Researcher: The target is recombination protein RecR from the Parcubacteria group: MTGSFHRLSDLFMHFPGIGARQARRFVYHLLALSPAERAELARLITDLGRDIAQCSACQRYFIRHHKIGSRTSSAPEVRLPDLCDLCSDEDRDTTQLLLIEKDADLENVRKTGAYRGHYFVLGGSIPILEKNPELRIRGALLLARVEALAREGLSETILALSATPQGDHTGEYLRLLLEPLAKKHHIQITALGRGLSTGTELEYSDDETIQEALKHRE

The starting nanobody, numbered sequentially along its chain, is: EVQLVESGGGLVQPGGSLRLSCAASGRTDRFLFMAWYRQAPGKGRELVAGILVDVYKGYADSVKGRFTISRDNAKNTLYLQMNSLRPEDTAVYYCAAAKYLSPTSGGGFDAVPDYWGQGTLVTVSS

Predicted complex (target, then binder):
Amino acid sequence: MTGSFHRLSDLFMHFPGIGARQARRFVYHLLALSPAERAELARLITDLGRDIAQCSACQRYFIRHHKIGSRTSSAPEVRLPDLCDLCSDEDRDTTQLLLIEKDADLENVRKTGAYRGHYFVLGGSIPILEKNPELRIRGALLLARVEALAREGLSETILALSATPQGDHTGEYLRLLLEPLAKKHHIQITALGRGLSTGTELEYSDDETIQEALKHRE
Amino acid sequence: EVQLVESGGGLVQPGGSLRLSCAASGRTDRFLFMAWYRQAPGKGRELVAGILVDVYKGYADSVKGRFTISRDNAKNTLYLQMNSLRPEDTAVYYCAAAKYLSPTSGGGFDAVPDYWGQGTLVTVSS
Repeated sequence: MTGSFHRLSDLFMHFPGIGARQARRFVYHLLALSPAERAELARLITDLGRDIAQCSACQRYFIRHHKIGSRTSSAPEVRLPDLCDLCSDEDRDTTQLLLIEKDADLENVRKTGAYRGHYFVLGGSIPILEKNPELRIRGALLLARVEALAREGLSETILALSATPQGDHTGEYLRLLLEPLAKKHHIQITALGRGLSTGTELEYSDDETIQEALKHRE
Repeated sequence: EVQLVESGGGLVQPGGSLRLSCAASGRTDRFLFMAWYRQAPGKGRELVAGILVDVYKGYADSVKGRFTISRDNAKNTLYLQMNSLRPEDTAVYYCAAAKYLSPTSGGGFDAVPDYWGQGTLVTVSS
């Protein structure tokens, strides 16, 4: 009878920082909305999957090019892979690749203007007790991206992970994963400087803190 | 236009060895993944061995320790050294390549080959 109430509450509890009490408050708020307001919210949630693409190079989610208004010759044949505005930017420095856990972290770094290289979104991090780390991050796609950029002169991959034990654990895994390819192409693996506060995620760091971490990377 | 051409198949006794070759022509400098697949009579095509970005090798459990994949970039050639062959290794072996990887929900390998060779028959029979 109240199955939708409980299911929605459960879904909201999966949101970052949302517990059972707050999840229930969200559902009660939805009940108080007008039918039109509830319908508009539902439509927008549904439409996210239609208008959002995942970049084939950096794995970032982005709004498909139709919003940009570009008109390419639309051949009906094979579609090219989706490529985001950052990976299409020829002014970005191809010698550097910044490895980021999630899209929110990328956006925080990008807004500073302090980084001019390319990005790669790992899609998560590796819990310390994880038995199948290859399932937690986009490792194979990262290797493909590093190989492609090596041909463009890539000389440095920068670990831009959370300053937490799980971030450090993910960094150790990435160093081991990248080492054979980095040796092959003479690529340096560095990490953001330790100016970030312990326990800080890039998503919540201010612009000056991010700039100092980039400046003092090792 | 990329072409993959296999060679080195044939008839061999159990316990014997063969070396398969796959010569690639065309624009081959952009392959991310190259692999050997096989198809036994009446069965589906299965991955035997793969190499990612010329560095990371993987093998099916049924051939691990007996087969070795390698690539000679100078010759644009993919190899499969098959040792200690068994009758169940009898199949048509296909060379395959992919220029792109697809994302998966877990970040594992999901390479759908873009290019296939014509196949070479390997028969292991006493």

Modeller: Every structure here is predicted, and every binding outcome is inferred from those structures rather than measured.

Researcher: What happens with Arg30 to Asp in the nanobody's CDR1 and Leu52 to Ile in CDR2?

Modeller: The mutant scores far below its parent, the starting design. In the parent, Arg30 sits near the target's similarly charged Arg151, and Leu52 rests on target Ala140. Asp could relieve that repulsion, but the mutant cannot be placed reliably, so neither edit can be singled out.

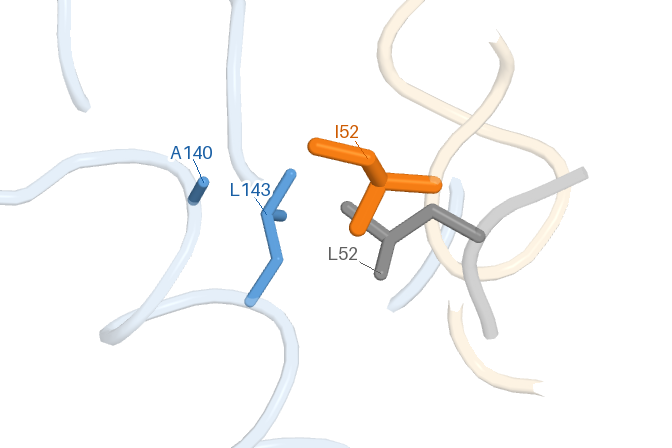
Leu52 to Ile near target Ala140 and Leu143, with the old side chain gray, the new one orange and target residues blue. These views use one predicted model apiece and draw its polar contacts as dashes; the description keeps to bonds found in a majority of the models.

Researcher: And Arg30 to Lys, with Pro103 to Val and Val112 to Pro in CDR3?

Modeller: These are predicted to impair binding, so the parent stays. Lys keeps the positive charge. Pro103 originally brushes target Gln54, Gln59 and Leu141, while Val112 has no stable contact. Relocating a proline may reshape CDR3, though the new contacts are uncertain.

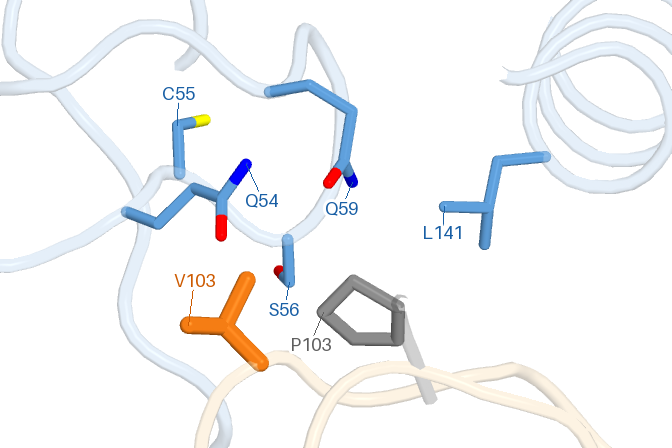
Pro103 to Val, overlaid on the parent's pose, near target Gln54, Gln59 and Leu141.

Researcher: What about Phe31 to Ile in CDR1, with Ser102 to Phe and Val112 to Ile in CDR3?

Modeller: The modelled interaction gets stronger, and this becomes the parent. Where Ser102 has no lasting contact, Phe lies against target Arg79, Leu80 and Pro81, plausibly burying their nonpolar surfaces. Ile31 grazes target Arg151, and Ile112 grazes target Arg79. Nearby, binder Leu101 shifts from target Ala140 to Ala144, while binder Pro103 and Phe109 settle against target Gln54 and Leu141, respectively. The three edits share the credit.

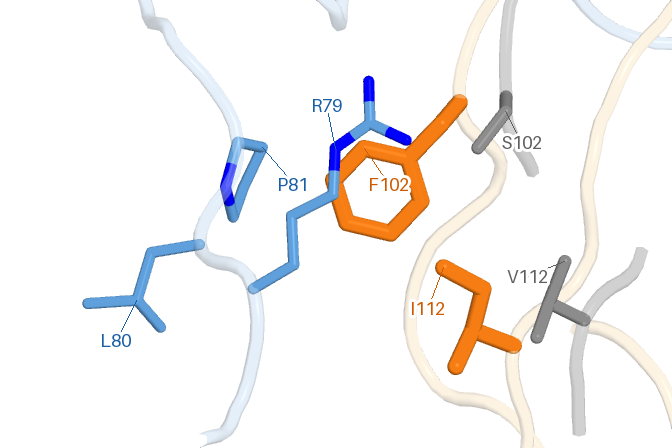
Ser102 to Phe and Val112 to Ile beside target Arg79, Leu80 and Pro81.

Researcher: How do Arg30 to Gln and, in CDR3, Tyr100 to Gln fare?

Modeller: The mutant is inferior by the score and is dropped. Position 30 skims target Arg151 either way, but Gln100 loses the tyrosine's contact with target Pro81. Aromatic rings stack well on proline, so that loss is the likelier cause.

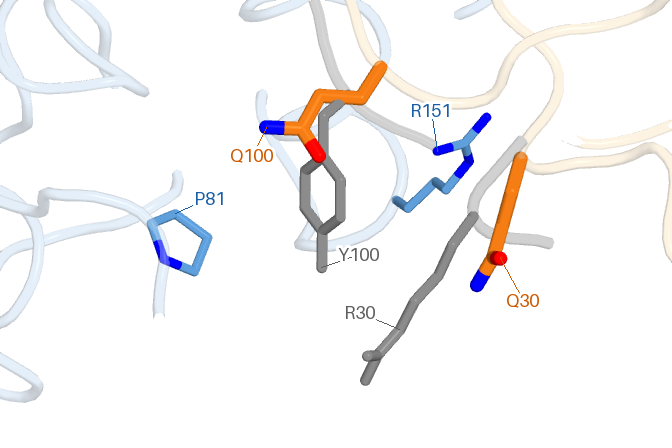
Tyr100 to Gln and Arg30 to Gln with target Pro81 and Arg151.

Researcher: Suppose CDR3 takes Phe102 to Tyr, Gly106 to Trp and Ile112 to Val.

Modeller: It is less likely to bind, by the model, and the parent stands. Tyr102 only brushes target Arg79 and Leu141, giving up the close fit on target residues 79 to 81, perhaps because its hydroxyl is awkward there. Gly106 lightly touches target Glu134 and Leu135, and the much larger Trp merely grazes the latter. Position 112 keeps its faint contact with target Arg79.

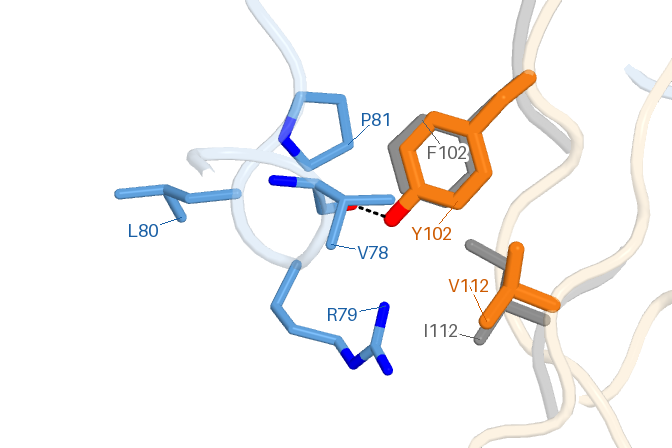
Phe102 to Tyr and Ile112 to Val near target Arg79, Leu80 and Pro81.

Researcher: What of Arg30 to Asp, Phe102 to Ser and, in CDR2, Gly58 to Lys?

Modeller: The mutant scores about level with the parent, which is retained. Position 30 still skims target Arg151, and position 58 has no consistent contact either way. Ser102 loses the ring's contacts, binder Tyr56 leaves target Leu143, and binder Leu101 leaves target Ala144. The other edits may compensate, but the contacts don't explain how.

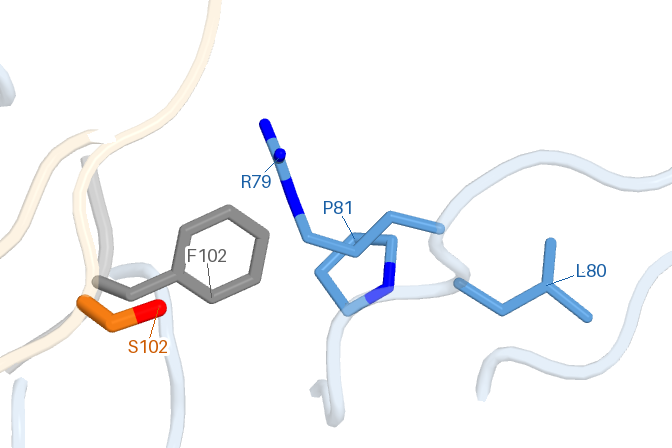
Phe102 to Ser beside target Arg79, Leu80 and Pro81.

Researcher: And Leu52 to Val alone?

Modeller: That is predicted to improve binding, and it is carried forward. Leu52 presses on target Ala140 and Leu143, whereas Val only just reaches target Ala140 and Ala144. Its binder neighbour Val53 now packs against target Leu143. The shorter side chain may let CDR2 sit more comfortably on this helix.

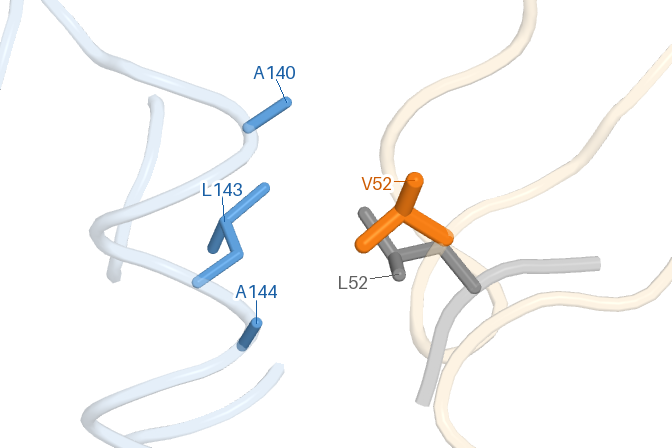
Leu52 to Val facing target Ala140, Leu143 and Ala144.

Researcher: What does Val55 to Asp in CDR2 do alongside Phe102 to Val?

Modeller: The modelled interaction gets much weaker, and neither is kept. In the parent, Val55 meets target Leu143 and Pro180, and Phe102 covers target residues 79 to 81. The mutant's placement is unreliable, but Asp would bring charge to a nonpolar patch, and Val has less reach than Phe.

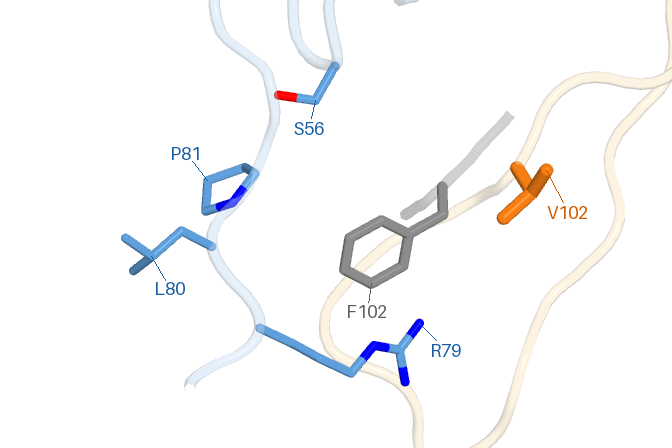
Phe102 to Val near target Ser56, Arg79, Leu80 and Pro81.

Researcher: How about Leu32 to Arg in CDR1, with Val53 to Tyr and Tyr56 to Arg in CDR2?

Modeller: This scores far below the parent and is discarded. Before the edits, Leu32 lies against target Ala144 and Glu147, Val53 against target Leu143, Glu147 and Leu181, and Tyr56 against target Ala140 and Leu143. No dependable complex emerges afterwards. Two charges and a bulkier ring probably suit this largely hydrophobic face poorly.

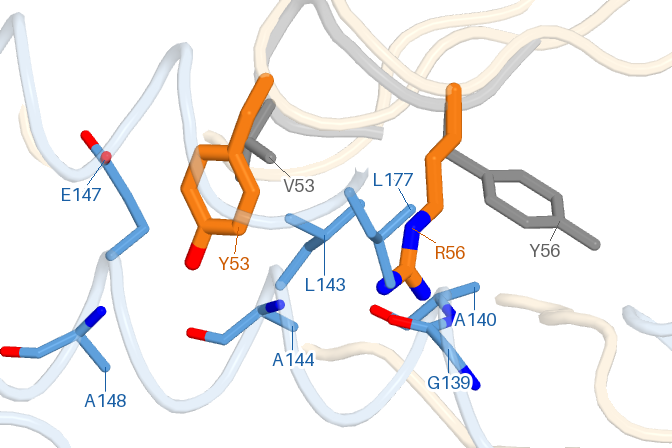
Tyr56 to Arg and Val53 to Tyr, overlaid on the parent's pose, near target Ala140, Leu143, Ala144 and Glu147.

Researcher: And Val52 to Leu, with Ala98 to Phe and Phe102 to Thr in CDR3?

Modeller: By the model, the mutant is far less likely to bind, so the parent remains. Leu reverses a favorable edit, and Thr removes the ring from target residues 79 to 81. Ala98 has no regular target contact, so Phe there might disturb the loop itself. With the docking uncertain, these remain guesses.

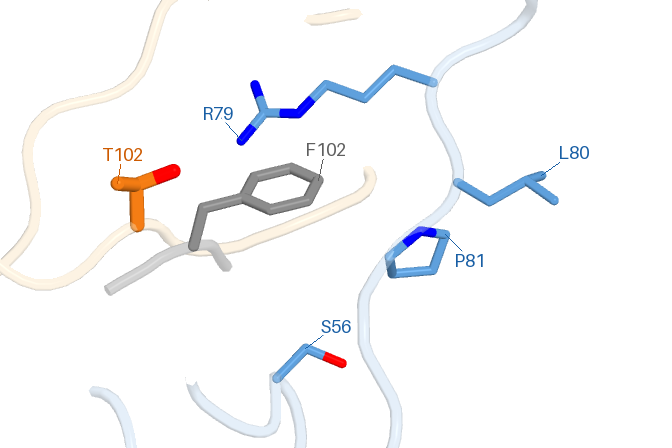
Phe102 to Thr near target Ser56, Arg79, Leu80 and Pro81.

Researcher: What follows from Arg30 to Tyr and, in CDR3, Phe109 to Leu?

Modeller: The pair is predicted to impair binding severely and is set aside. The parent's Arg30 now lies against target Arg151 despite their like charges, and its Phe109 covers target Ala140 and Leu141. Leu may not replace that broad ring, but the mutant has no trustworthy pose to confirm this.

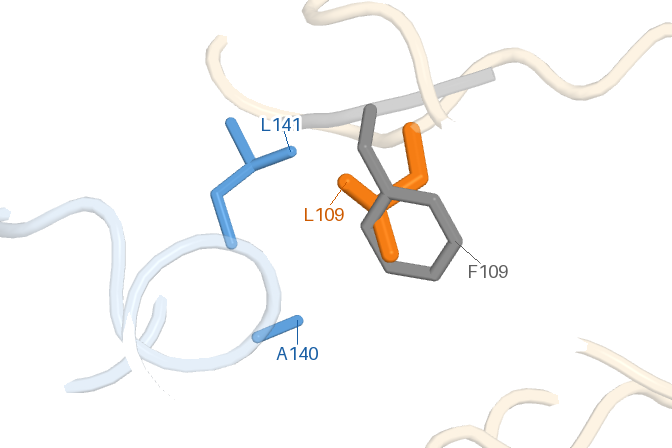
Phe109 to Leu beside target Ala140 and Leu141.

Researcher: Take Arg30 to Trp with Val52 to Phe.

Modeller: That is greatly inferior by the score, leaving the parent in place. Trp replaces the side chain resting on target Arg151, and Phe adds bulk where Val skims target Ala140 and Ala144. Crowding would fit Val's advantage over Leu, although the new arrangement is unresolved and Trp may contribute.

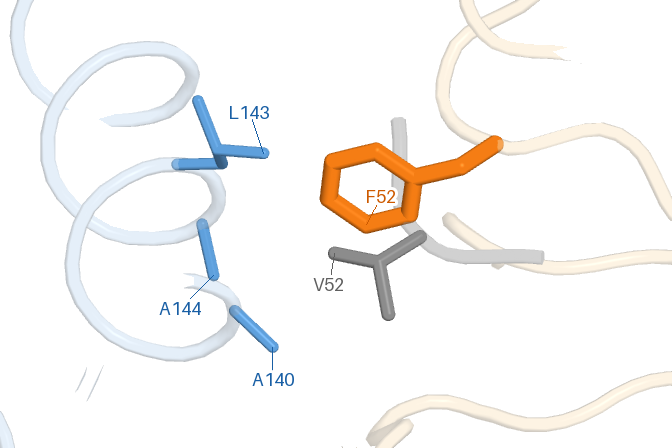
Val52 to Phe facing target Ala140, Leu143 and Ala144.

Researcher: What about Ile31 to Leu, Phe102 to Ser and Ile112 to Tyr?

Modeller: The modelled interaction becomes far weaker, and none is adopted. Neither residue at 31 engages the target steadily. Tyr112 keeps Ile's packing against target Arg79 and adds a hydrogen bond to it, but Ser102 loses target residues 79 to 81, and binder Leu101 leaves target Ala144. The earlier Ser102 mutant holds level despite those losses, so their cost seems to depend on the surrounding sequence.

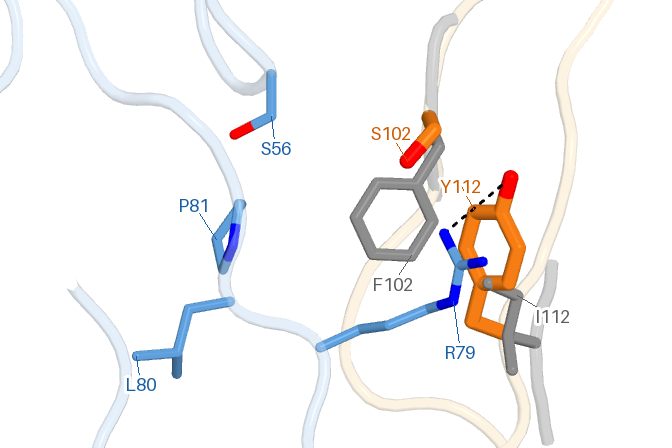
Phe102 to Ser and Ile112 to Tyr near target Arg79, Leu80 and Pro81.

Researcher: And Phe102 to Met with Pro103 to Leu?

Modeller: The mutant scores far below the parent and goes no further. The parent's Phe102 rests on target residues 79 to 81, and its Pro103 on target Gln54 and Gln59. Both replacements are hydrophobic but more flexible, so shape may matter here, though their contacts cannot be assigned confidently.

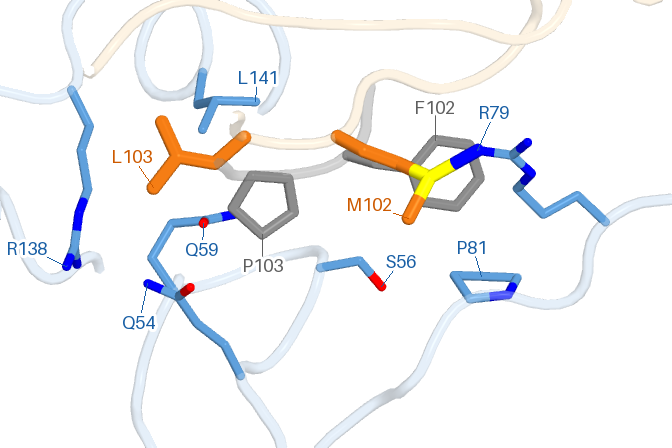
Pro103 to Leu and Phe102 to Met near target Gln54, Gln59, Arg79 and Pro81.

Researcher: What does Tyr100 to Phe do alone?

Modeller: Predicted binding is essentially unchanged, and the parent keeps Tyr. Either ring sits on target Pro81, suggesting that the hydroxyl adds little.

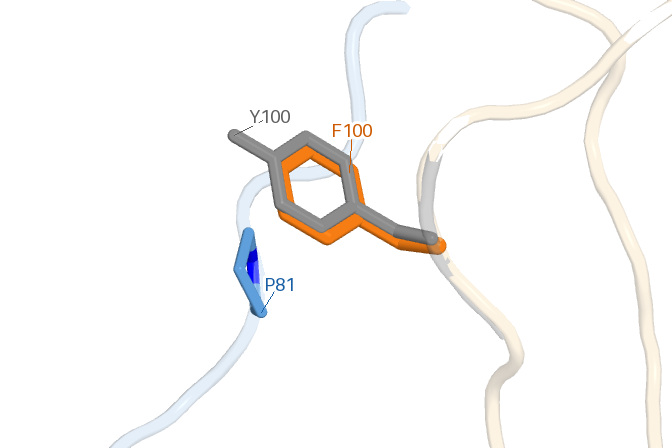
Tyr100 to Phe beside target Pro81.

Researcher: How about Gly58 to Lys with Gly107 to Glu in CDR3?

Modeller: This mutant scores above the parent, and both edits are kept. Gly107 only brushes target Glu134, Ile137 and Arg138. Glu lies against target Gly123, Leu135, Arg136, Ile137 and Arg138, forming a salt bridge with that last arginine. Added packing and charge pairing plausibly explain the gain. Position 58 still lacks a stable contact, but Lys could help indirectly.

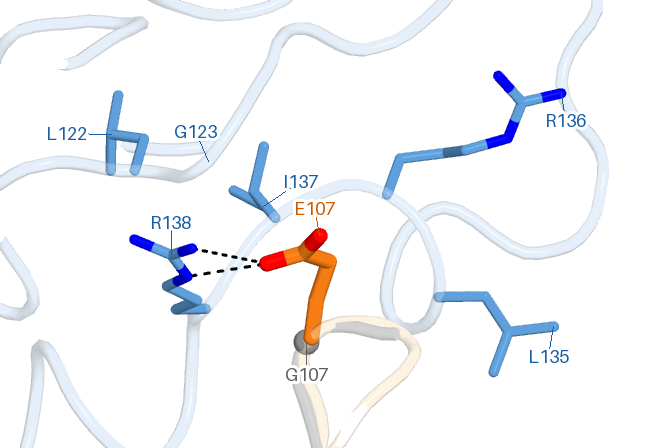
Gly107 to Glu among target Gly123, Leu135, Arg136, Ile137 and Arg138.

Researcher: Which design is best overall?

Modeller: That mutant, which scores far above the start and has a confidently predicted interface. It carries Phe31 to Ile, Leu52 to Val, Gly58 to Lys, Ser102 to Phe, Gly107 to Glu and Val112 to Ile: EVQLVESGGGLVQPGGSLRLSCAASGRTDRILFMAWYRQAPGKGRELVAGIVVDVYKKYADSVKGRFTISRDNAKNTLYLQMNSLRPEDTAVYYCAAAKYLFPTSGEGFDAIPDYWGQGTLVTVSS

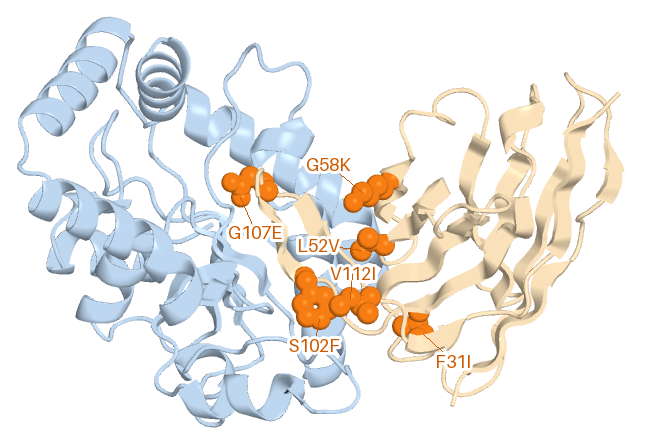
The final complex, with the target pale blue, the binder pale orange and side chains that differ from the start as orange spheres.

Researcher: So what does this target want from a binder?

Modeller: The predictions favor nonpolar and aromatic side chains against the target's helical face around Ala140, Leu141, Leu143 and Ala144, supplied by binder Leu32, Val53, Val55, Tyr56, Leu101 and Phe109, with a compact Val at 52. In CDR3, they favor Tyr or Phe at 100 on target Pro81, Phe102 across target residues 79 to 81, Pro103 on target Gln54, Ile112 on target Arg79, and an acidic Glu107 paired with target Arg138.

They disfavor mutants that put charge at binder positions 32, 55 or 56, add bulk at 52 or 53, or remove the rings at 100, 103, 109 and usually 102. Only Val over Leu at 52 and the equivalence of Tyr and Phe at 100 rest on single edits; the other preferences are inferred from combined edits and modelled contacts.